Client: One residue catches my eye at this site: a phenylalanine on a helix, with two lysines a turn away. It belongs to a tetratricopeptide repeat protein from Acinetobacter.

The target sequence is: MNLEEANNFFKQALEAKQNNQIDKAIELLSQIKKSSDDLKKVYARAQFNLGFLLKKQNRLVEAEEAYKNVLREDRAETYASAQLNLGNILDDLKRFEEAEEAYKKVLREDSADSYASAQLNLGNILDDLKRFEEAVILAKVMDTLSL

The starting binder, a nanobody, is: QVQLVESGGGLVQAGDSLRLSCAASGRTPQPFVVAWFRQAPGKEREFVAAINLVRGITYYADSVRGRFTISKDNAKNTVNLRMNSLKSEDTAIYYCAAVTFLLEDSPKSESSYIYWGQGTQVTVSS

Predicted complex (target, then binder):
């Protein structure tokens, strides 16, 4: 698959997505591989859109894998969006420390817009982690007081 | 678990104005884009308006341009749709939709949005 063919598959996938043909869009996006350097950017975009569609189908494990396939060196702006969405999935699954790590990977130079959103979401995660830590401490205090 | 809650729907007369509001309930990641869609009886759901909350850019369907205004209400932390000069063809269920990342797709496409509200009925009588 050369760049022209990969771009055509990506365009068809977006058209299928817009027409609510989600299974067709997923199939088309899955065929785009990172087989050469000139495919890195379209592959990153394909994996991001694949993760988005898998999330819409509630296939969260597969969505997580697709977002993790998006690398900063391949397309920094897409990487920022992928890490932001990965953090959101992990937050929904109550995997707060992993969500924190995903949000922290979004840098201002990747995308100022995604960075702003990641910082707000990170604040919410840290509040949840603080509440968990407080609950653990309280449980330990109650254990030590029961004789 | 982002949940969007619409409010402000109801029964009004043609020529009246109405304001719809969209608020996130519970613990919610910050949206990048918020949109309103509507579905009239026997028709497919259609785009009405959208706002990119990071850049402040707004988008409108041709059928509502000049009559409807989408905006962020900072005091109430809601995204509002002010609907002026209402017509009977504006009768529909109005849905709030959102996405929490930078869009690569058109903000006018419903396939661009992940989170959806339950909808609020707007009925415009002649």
């Amino acid at each position: 698959m050369n760049l022209e063919e990969a771009n055509n598959f990506f365009k068809q996938a977006l058209e299928a997505k817009q027409n609510n043909q989600i299974d067709k869009a997923i199939e088309l996006l899955s065929q785009i591989k990172k087989s050469s350097d000139d495919l890195k950017k379209v592959y990153a975009r394909a994996q991001f859109n694949l993760g988005f569609l898998l999330k819409k189908q509630n296939r969260l494990v597969e969505a997580e894998e697709a977002y993790k396939n998006v690398l900063r060196e391949d397309r920094a702006e897409t990487y920022a969006s992928a890490q932001l969405n990965l953090g959101n999935i992990l937050d929904d699954l109550k995997r707060f420390e992993e969500a924190e790590e995903a949000y922290k990977k979004v840098l201002r130079e990747d995308s100022a817009d995604s960075y702003a959103s990641a910082q707000l979401n990170l604040g919410n995660i840290l509040d949840d982690l603080k509440r968990f830590e407080e609950a653990v401490i309280l449980a330990k205090v109650m254990d030590t007081l029961s004789l | 678990q982002v949940q969007l809650v619409e409010s402000g729907g109801g029964l009004v007369q043609a020529g009246d104005s109405l304001r719809l509001s969209c608020a996130a309930s519970g613990r919610t990641p910050q949206p990048f884009v918020v949109a309103w869609f509507r579905q009239a009886p026997g028709k497919e759901r259609e785009f009405v308006a959208a706002i990119n909350l990071v850049r402040g850019i707004t988008y409108y369907a041709d059928s509502v341009r000049g009559r409807f205004t989408i905006s962020k209400d900072n005091a109430k932390n809601t995204v509002n749709l002010r609907m002026n000069s209402l017509k009977s063809e504006d009768t529909a269920i109005y849905y709030c939709a959102a996405v929490t990342f930078l869009l690569e797709d058109s903000p006018k496409s419903e396939s661009s949005y992940i989170y959806w509200g339950q909808g609020t009925q707007v009925t415009v009588s002649s």

Consultant: That is the target's F52, near K55 and K56, and the binder's I114 starts against it. Numbering runs sequentially along each chain, without an antibody scheme. Every structure and outcome here is predicted; none is measured.

Client: Is Q30S, in the binder's CDR1, expected to enhance or reduce affinity?

Consultant: It is expected to enhance it. Like glutamine, serine touches the target's L120 and makes a backbone hydrogen bond to N121. Its short side chain also hydrogen-bonds to N124, which may explain the gain. This variant becomes the baseline.

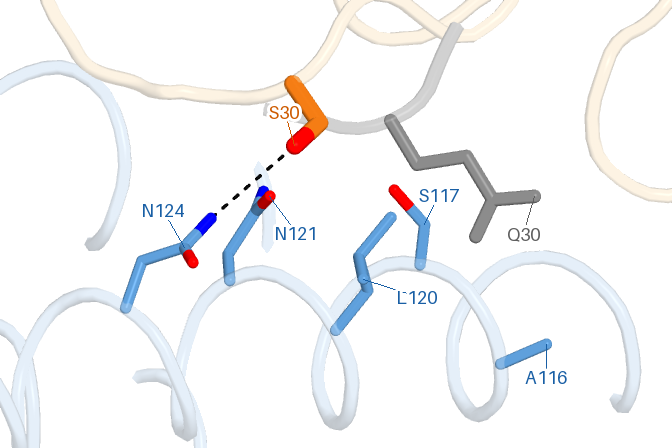
Q30S near the target's L120, N121 and N124, with the old side chain gray, the new one orange and target residues blue. Throughout, dashed lines are the polar contacts of just the one model drawn; the text follows the consensus of the predictions, so the two can differ.

Client: Does the I114F variant, altered in CDR3, bind more tightly or more loosely than the baseline?

Consultant: More loosely, by prediction. Isoleucine rests on the target's F52, whereas the ring lies against K55 and K56. The binder's V99 also loses F52, so poorer hydrophobic cover there is a plausible cause.

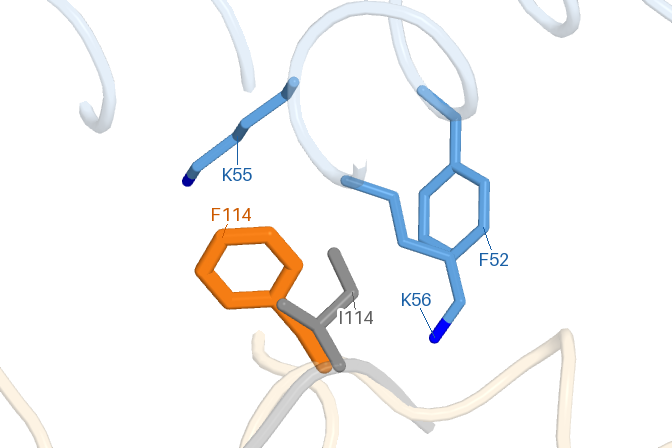
I114F with the target's F52, K55 and K56.

Client: Does F32P, in CDR1, weaken or strengthen the association?

Consultant: It is predicted to weaken it greatly. Phenylalanine leans on the target's D113, while proline only grazes S117. The binder's P29 and S30 lose contacts too, suggesting that proline's constrained backbone disturbs the loop.

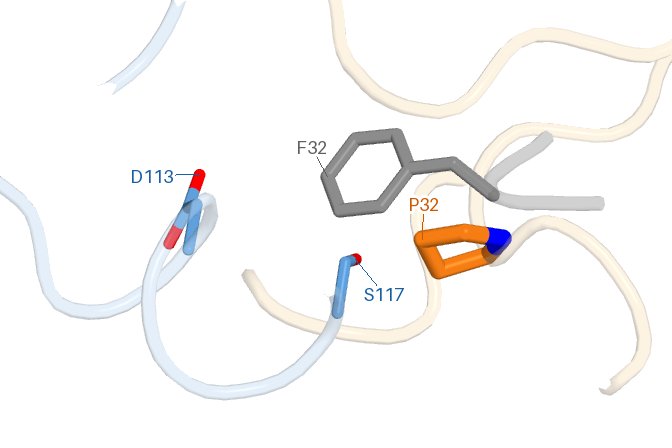
F32P with the target's D113 and S117.

Client: Would P29D, F101L and S111D together change binding?

Consultant: Yes, it is predicted to be far weaker. In the baseline, the binder's P29 meets the target's N88, F101 lies against S81, L84, D113 and S114, and S111 makes only glancing contact. The variant has no reliable pose, so I cannot describe new contacts or blame one substitution.

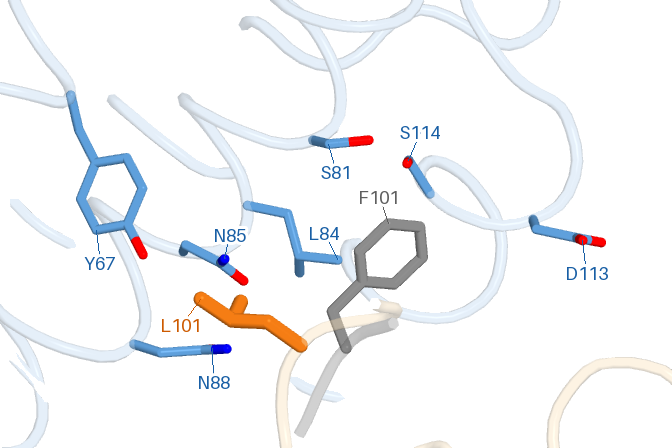
F101L, laid onto the earlier design's pose, with the target's S81, L84, D113 and S114.

Client: Does the L103F variant, changed in CDR3, bind less or more avidly?

Consultant: Less avidly, as modelled. Both side chains contact the target's F48, E77 and T78, but the binder's E104 loses its salt bridge to the target's R75. The ring may unsettle its neighbours without finding new partners.

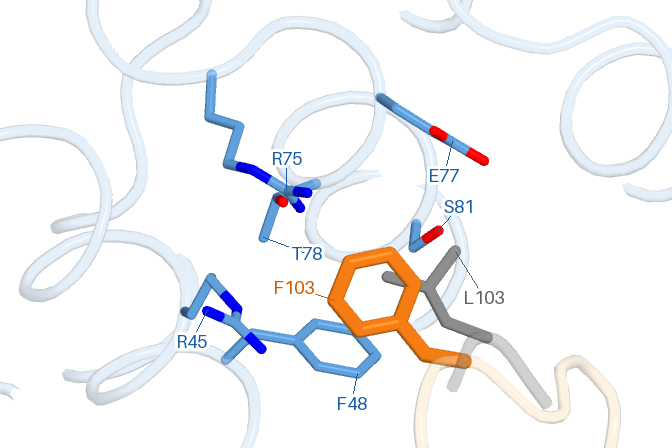
L103F with the target's F48, R75, E77 and T78.

Client: Tell me what S30R, S112D and I114F together do to affinity.

Consultant: They raise predicted affinity, and all three enter the baseline. The binder's D112 forms a salt bridge with the target's K17, where serine merely brushed F52. F114 covers the target's F52, K55 and K56, against isoleucine's F52 alone. R30 gives up serine's hydrogen bonds and hardly touches the target.

The pose also shifts, leaving the binder's F101 among the target's F52, K55, Y67, N85, N88 and I89. No substitution can take sole credit, and I114F alone fared worse.

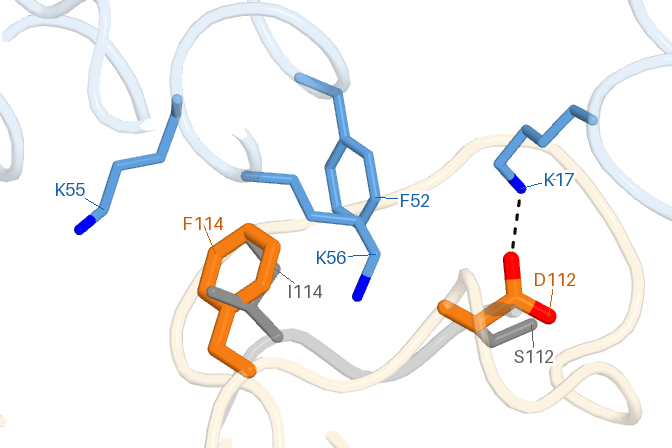
I114F and S112D with the target's K17, F52, K55 and K56.

Client: Are R55N, S109L and S111A expected to enhance or reduce affinity?

Consultant: They are expected to reduce it sharply. In CDR2, N55 trades a salt bridge with the target's D113 for a hydrogen bond. In CDR3, L109 gains contact with the target's K17 and Q18, while A111 loses serine's hydrogen bond to the K17 backbone, bonding to K56 through its own backbone. Either polar loss could matter.

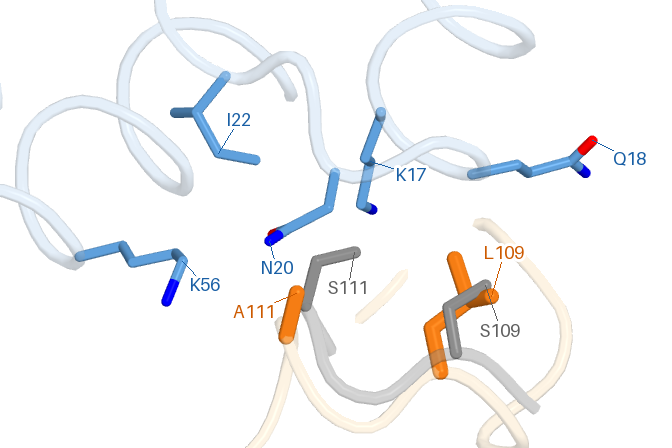
S111A and S109L with the target's K17, Q18 and K56.

Client: With R27L, T28N and F101R, is binding tighter or looser?

Consultant: Far looser, in the prediction. The binder's L27 loses arginine's salt bridge to the target's D128, and R101 only skims the pocket phenylalanine filled. N28 gains contact with the target's N124, apparently too little to compensate.

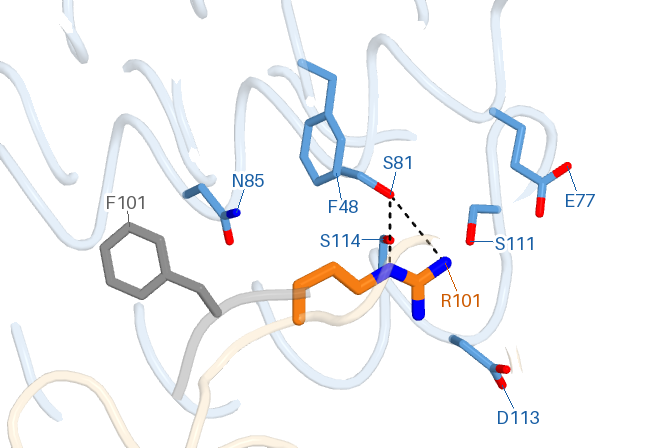
F101R with the target's F48, E77, S81 and N85.

Client: Do S109H, D112R and F114W weaken or strengthen the association?

Consultant: They are predicted to weaken it severely, with no trustworthy pose to inspect. Arginine replaces the acid paired with the target's K17 and might repel it, while tryptophan might crowd F52. Both ideas are conjecture, and the histidine's part is unknown.

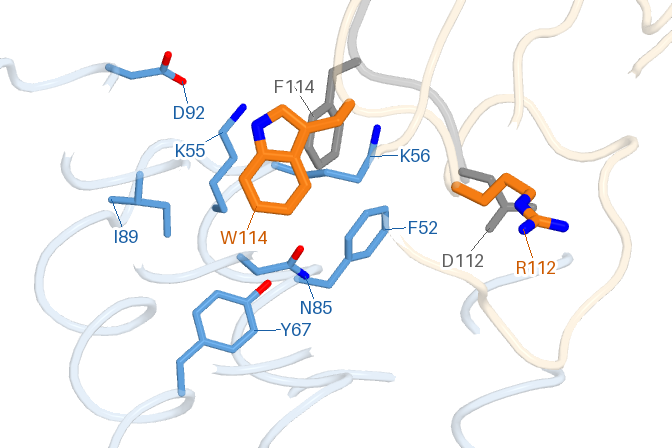
F114W and D112R with the target's F52, K55 and K56.

Client: Would S111T alone make any difference?

Consultant: Yes, modelled binding is weaker. Threonine keeps the hydrogen bond to the target's K17 backbone and adds contact with N20 and I22. These contacts do not explain the decline.

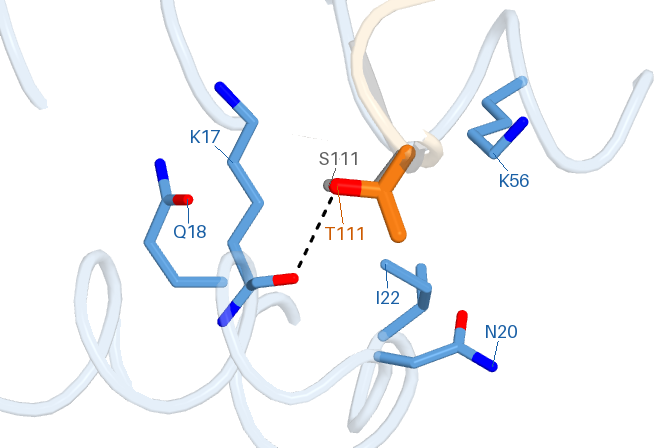
S111T with the target's K17, N20 and I22.

Client: Does the P29F variant bind less or more avidly?

Consultant: Much less avidly, by prediction. Neither residue touches the target much, but the binder's T100, F101 and L102 lose contacts with the target's N88, Y67 and L84, respectively. The effect in this baseline seems indirect.

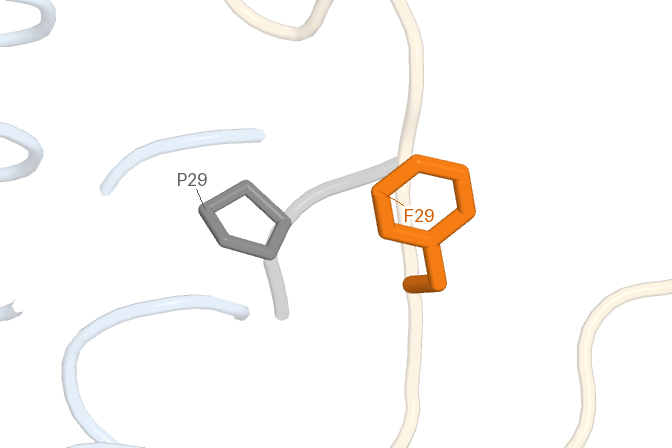
P29F, with the old binder laid onto the new pose and no target residue close enough to draw.

Client: What do R55H, F101D and S111E do to affinity?

Consultant: They lower predicted affinity steeply. The binder's H55 keeps only a hydrogen bond to the target's D113, and E111 loses the bond to the K17 backbone. D101 gains a salt bridge to the target's K55 but loses Y67 and I89. Charge may be a poor exchange for hydrophobic packing, though the effects cannot be separated.

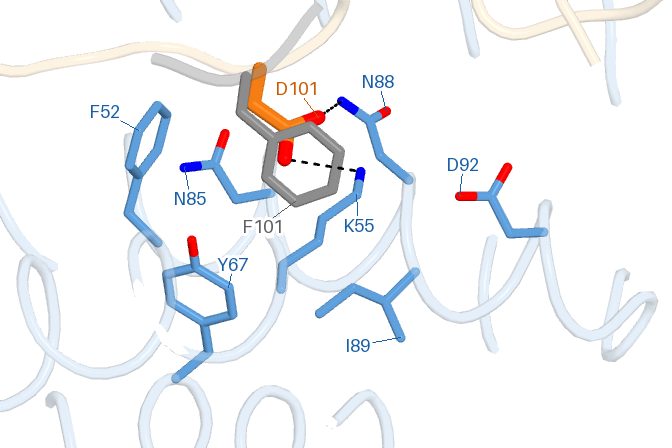
F101D with the target's F52, K55, Y67, N88 and I89.

Client: Is L102A, in CDR3, expected to enhance or reduce affinity?

Consultant: It is expected to enhance it, and it joins the baseline. Alanine loses the target's L84 but keeps S81 and the backbone hydrogen bond to N85. The binder's F32 regains the target's D113, so a smaller side chain may let the loops settle better.

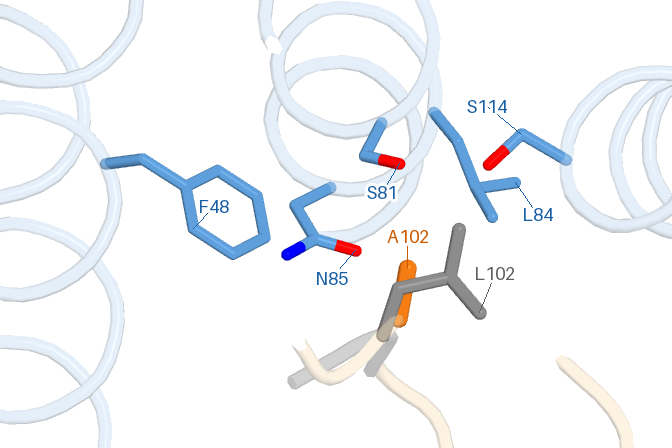
L102A with the target's S81, L84 and N85.

Client: Do F101Y, S109D and S111T give tighter or looser binding?

Consultant: Looser, as computed. The binder's Y101 hydrogen-bonds to the target's D92 but loses Y67. D109 gains a salt bridge to the target's K17, while T111 loses its bond to that residue's backbone. The new polar contacts apparently fail to offset the losses.

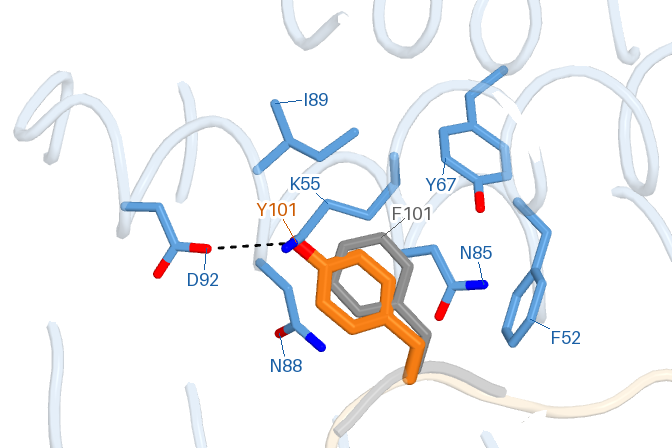
F101Y with the target's F52, Y67, I89 and D92.

Client: Does S109D alone weaken or strengthen the association?

Consultant: It is predicted to weaken it. Aspartate presses against the target's Q18, which serine scarcely reached, and forms no salt bridge here. The backbone hydrogen bond to the target's K56 passes from the binder's Y113 to S111, a shuffle that does not clearly explain the result.

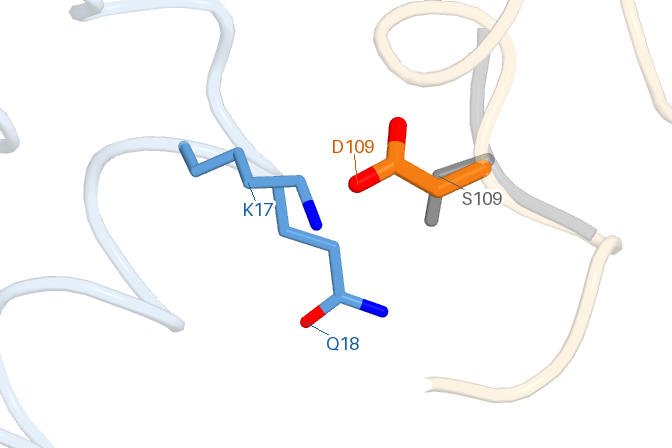
S109D with the target's K17 and Q18.

Client: Would P29F change binding in the present baseline?

Consultant: No, predicted binding is essentially the same, so proline stays. Proline touches the target's N88, whereas phenylalanine finds no lasting partner. The large penalty seen before L102A is absent, and the contacts do not say why.

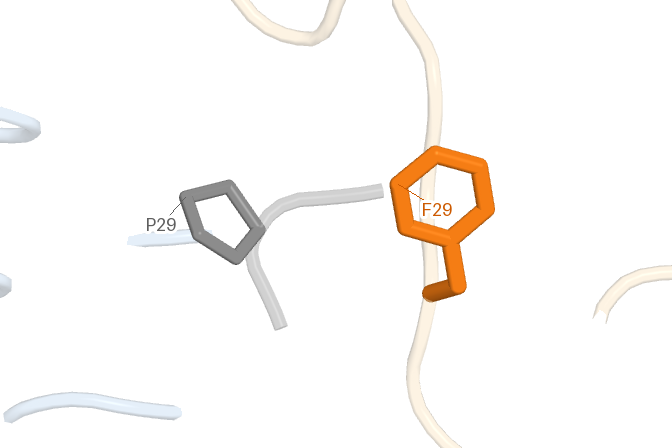
P29F, with the old binder laid onto the new pose and no target residue near enough to show.

Client: Which design comes out best?

Consultant: The one carrying Q30R, L102A, S112D and I114F. It is predicted to bind far better than the start, with a confidently modelled interface.

Its sequence is: QVQLVESGGGLVQAGDSLRLSCAASGRTPRPFVVAWFRQAPGKEREFVAAINLVRGITYYADSVRGRFTISKDNAKNTVNLRMNSLKSEDTAIYYCAAVTFALEDSPKSESDYFYWGQGTQVTVSS

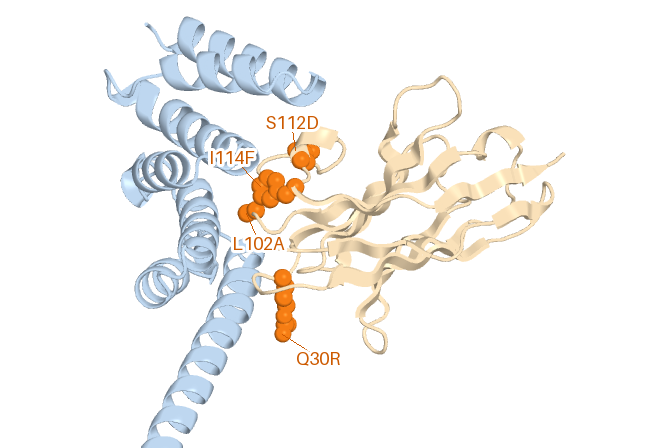
The final complex, with the target pale blue, the binder pale orange and side chains that differ from the start as orange spheres.

Client: What does this target want from a binder?

Consultant: The predictions favor hydrophobic cover around the target's F52, supplied by the binder's V99, F101, L103 and F114, with F101 also reaching the target's Y67 and I89. Phenylalanine at 114 is favored only alongside the substitutions at 30 and 112. They also favor the binder's F32 against the target's L84, D113 and S117, a small residue at binder position 102, and serine at 111 for the target's K17 backbone.

Opposite charges surround this core: the binder's R27, R55, E104 and D112 pair with the target's D128, D113, R45 and K17, respectively. Variants replacing R27, R55, F101 or D112 all fare worse, though each carries other substitutions too.

In the binder, the predictions argue against proline at 32, phenylalanine at 103, aspartate at 109 and threonine at 111. Phenylalanine at 29 is neutral at best.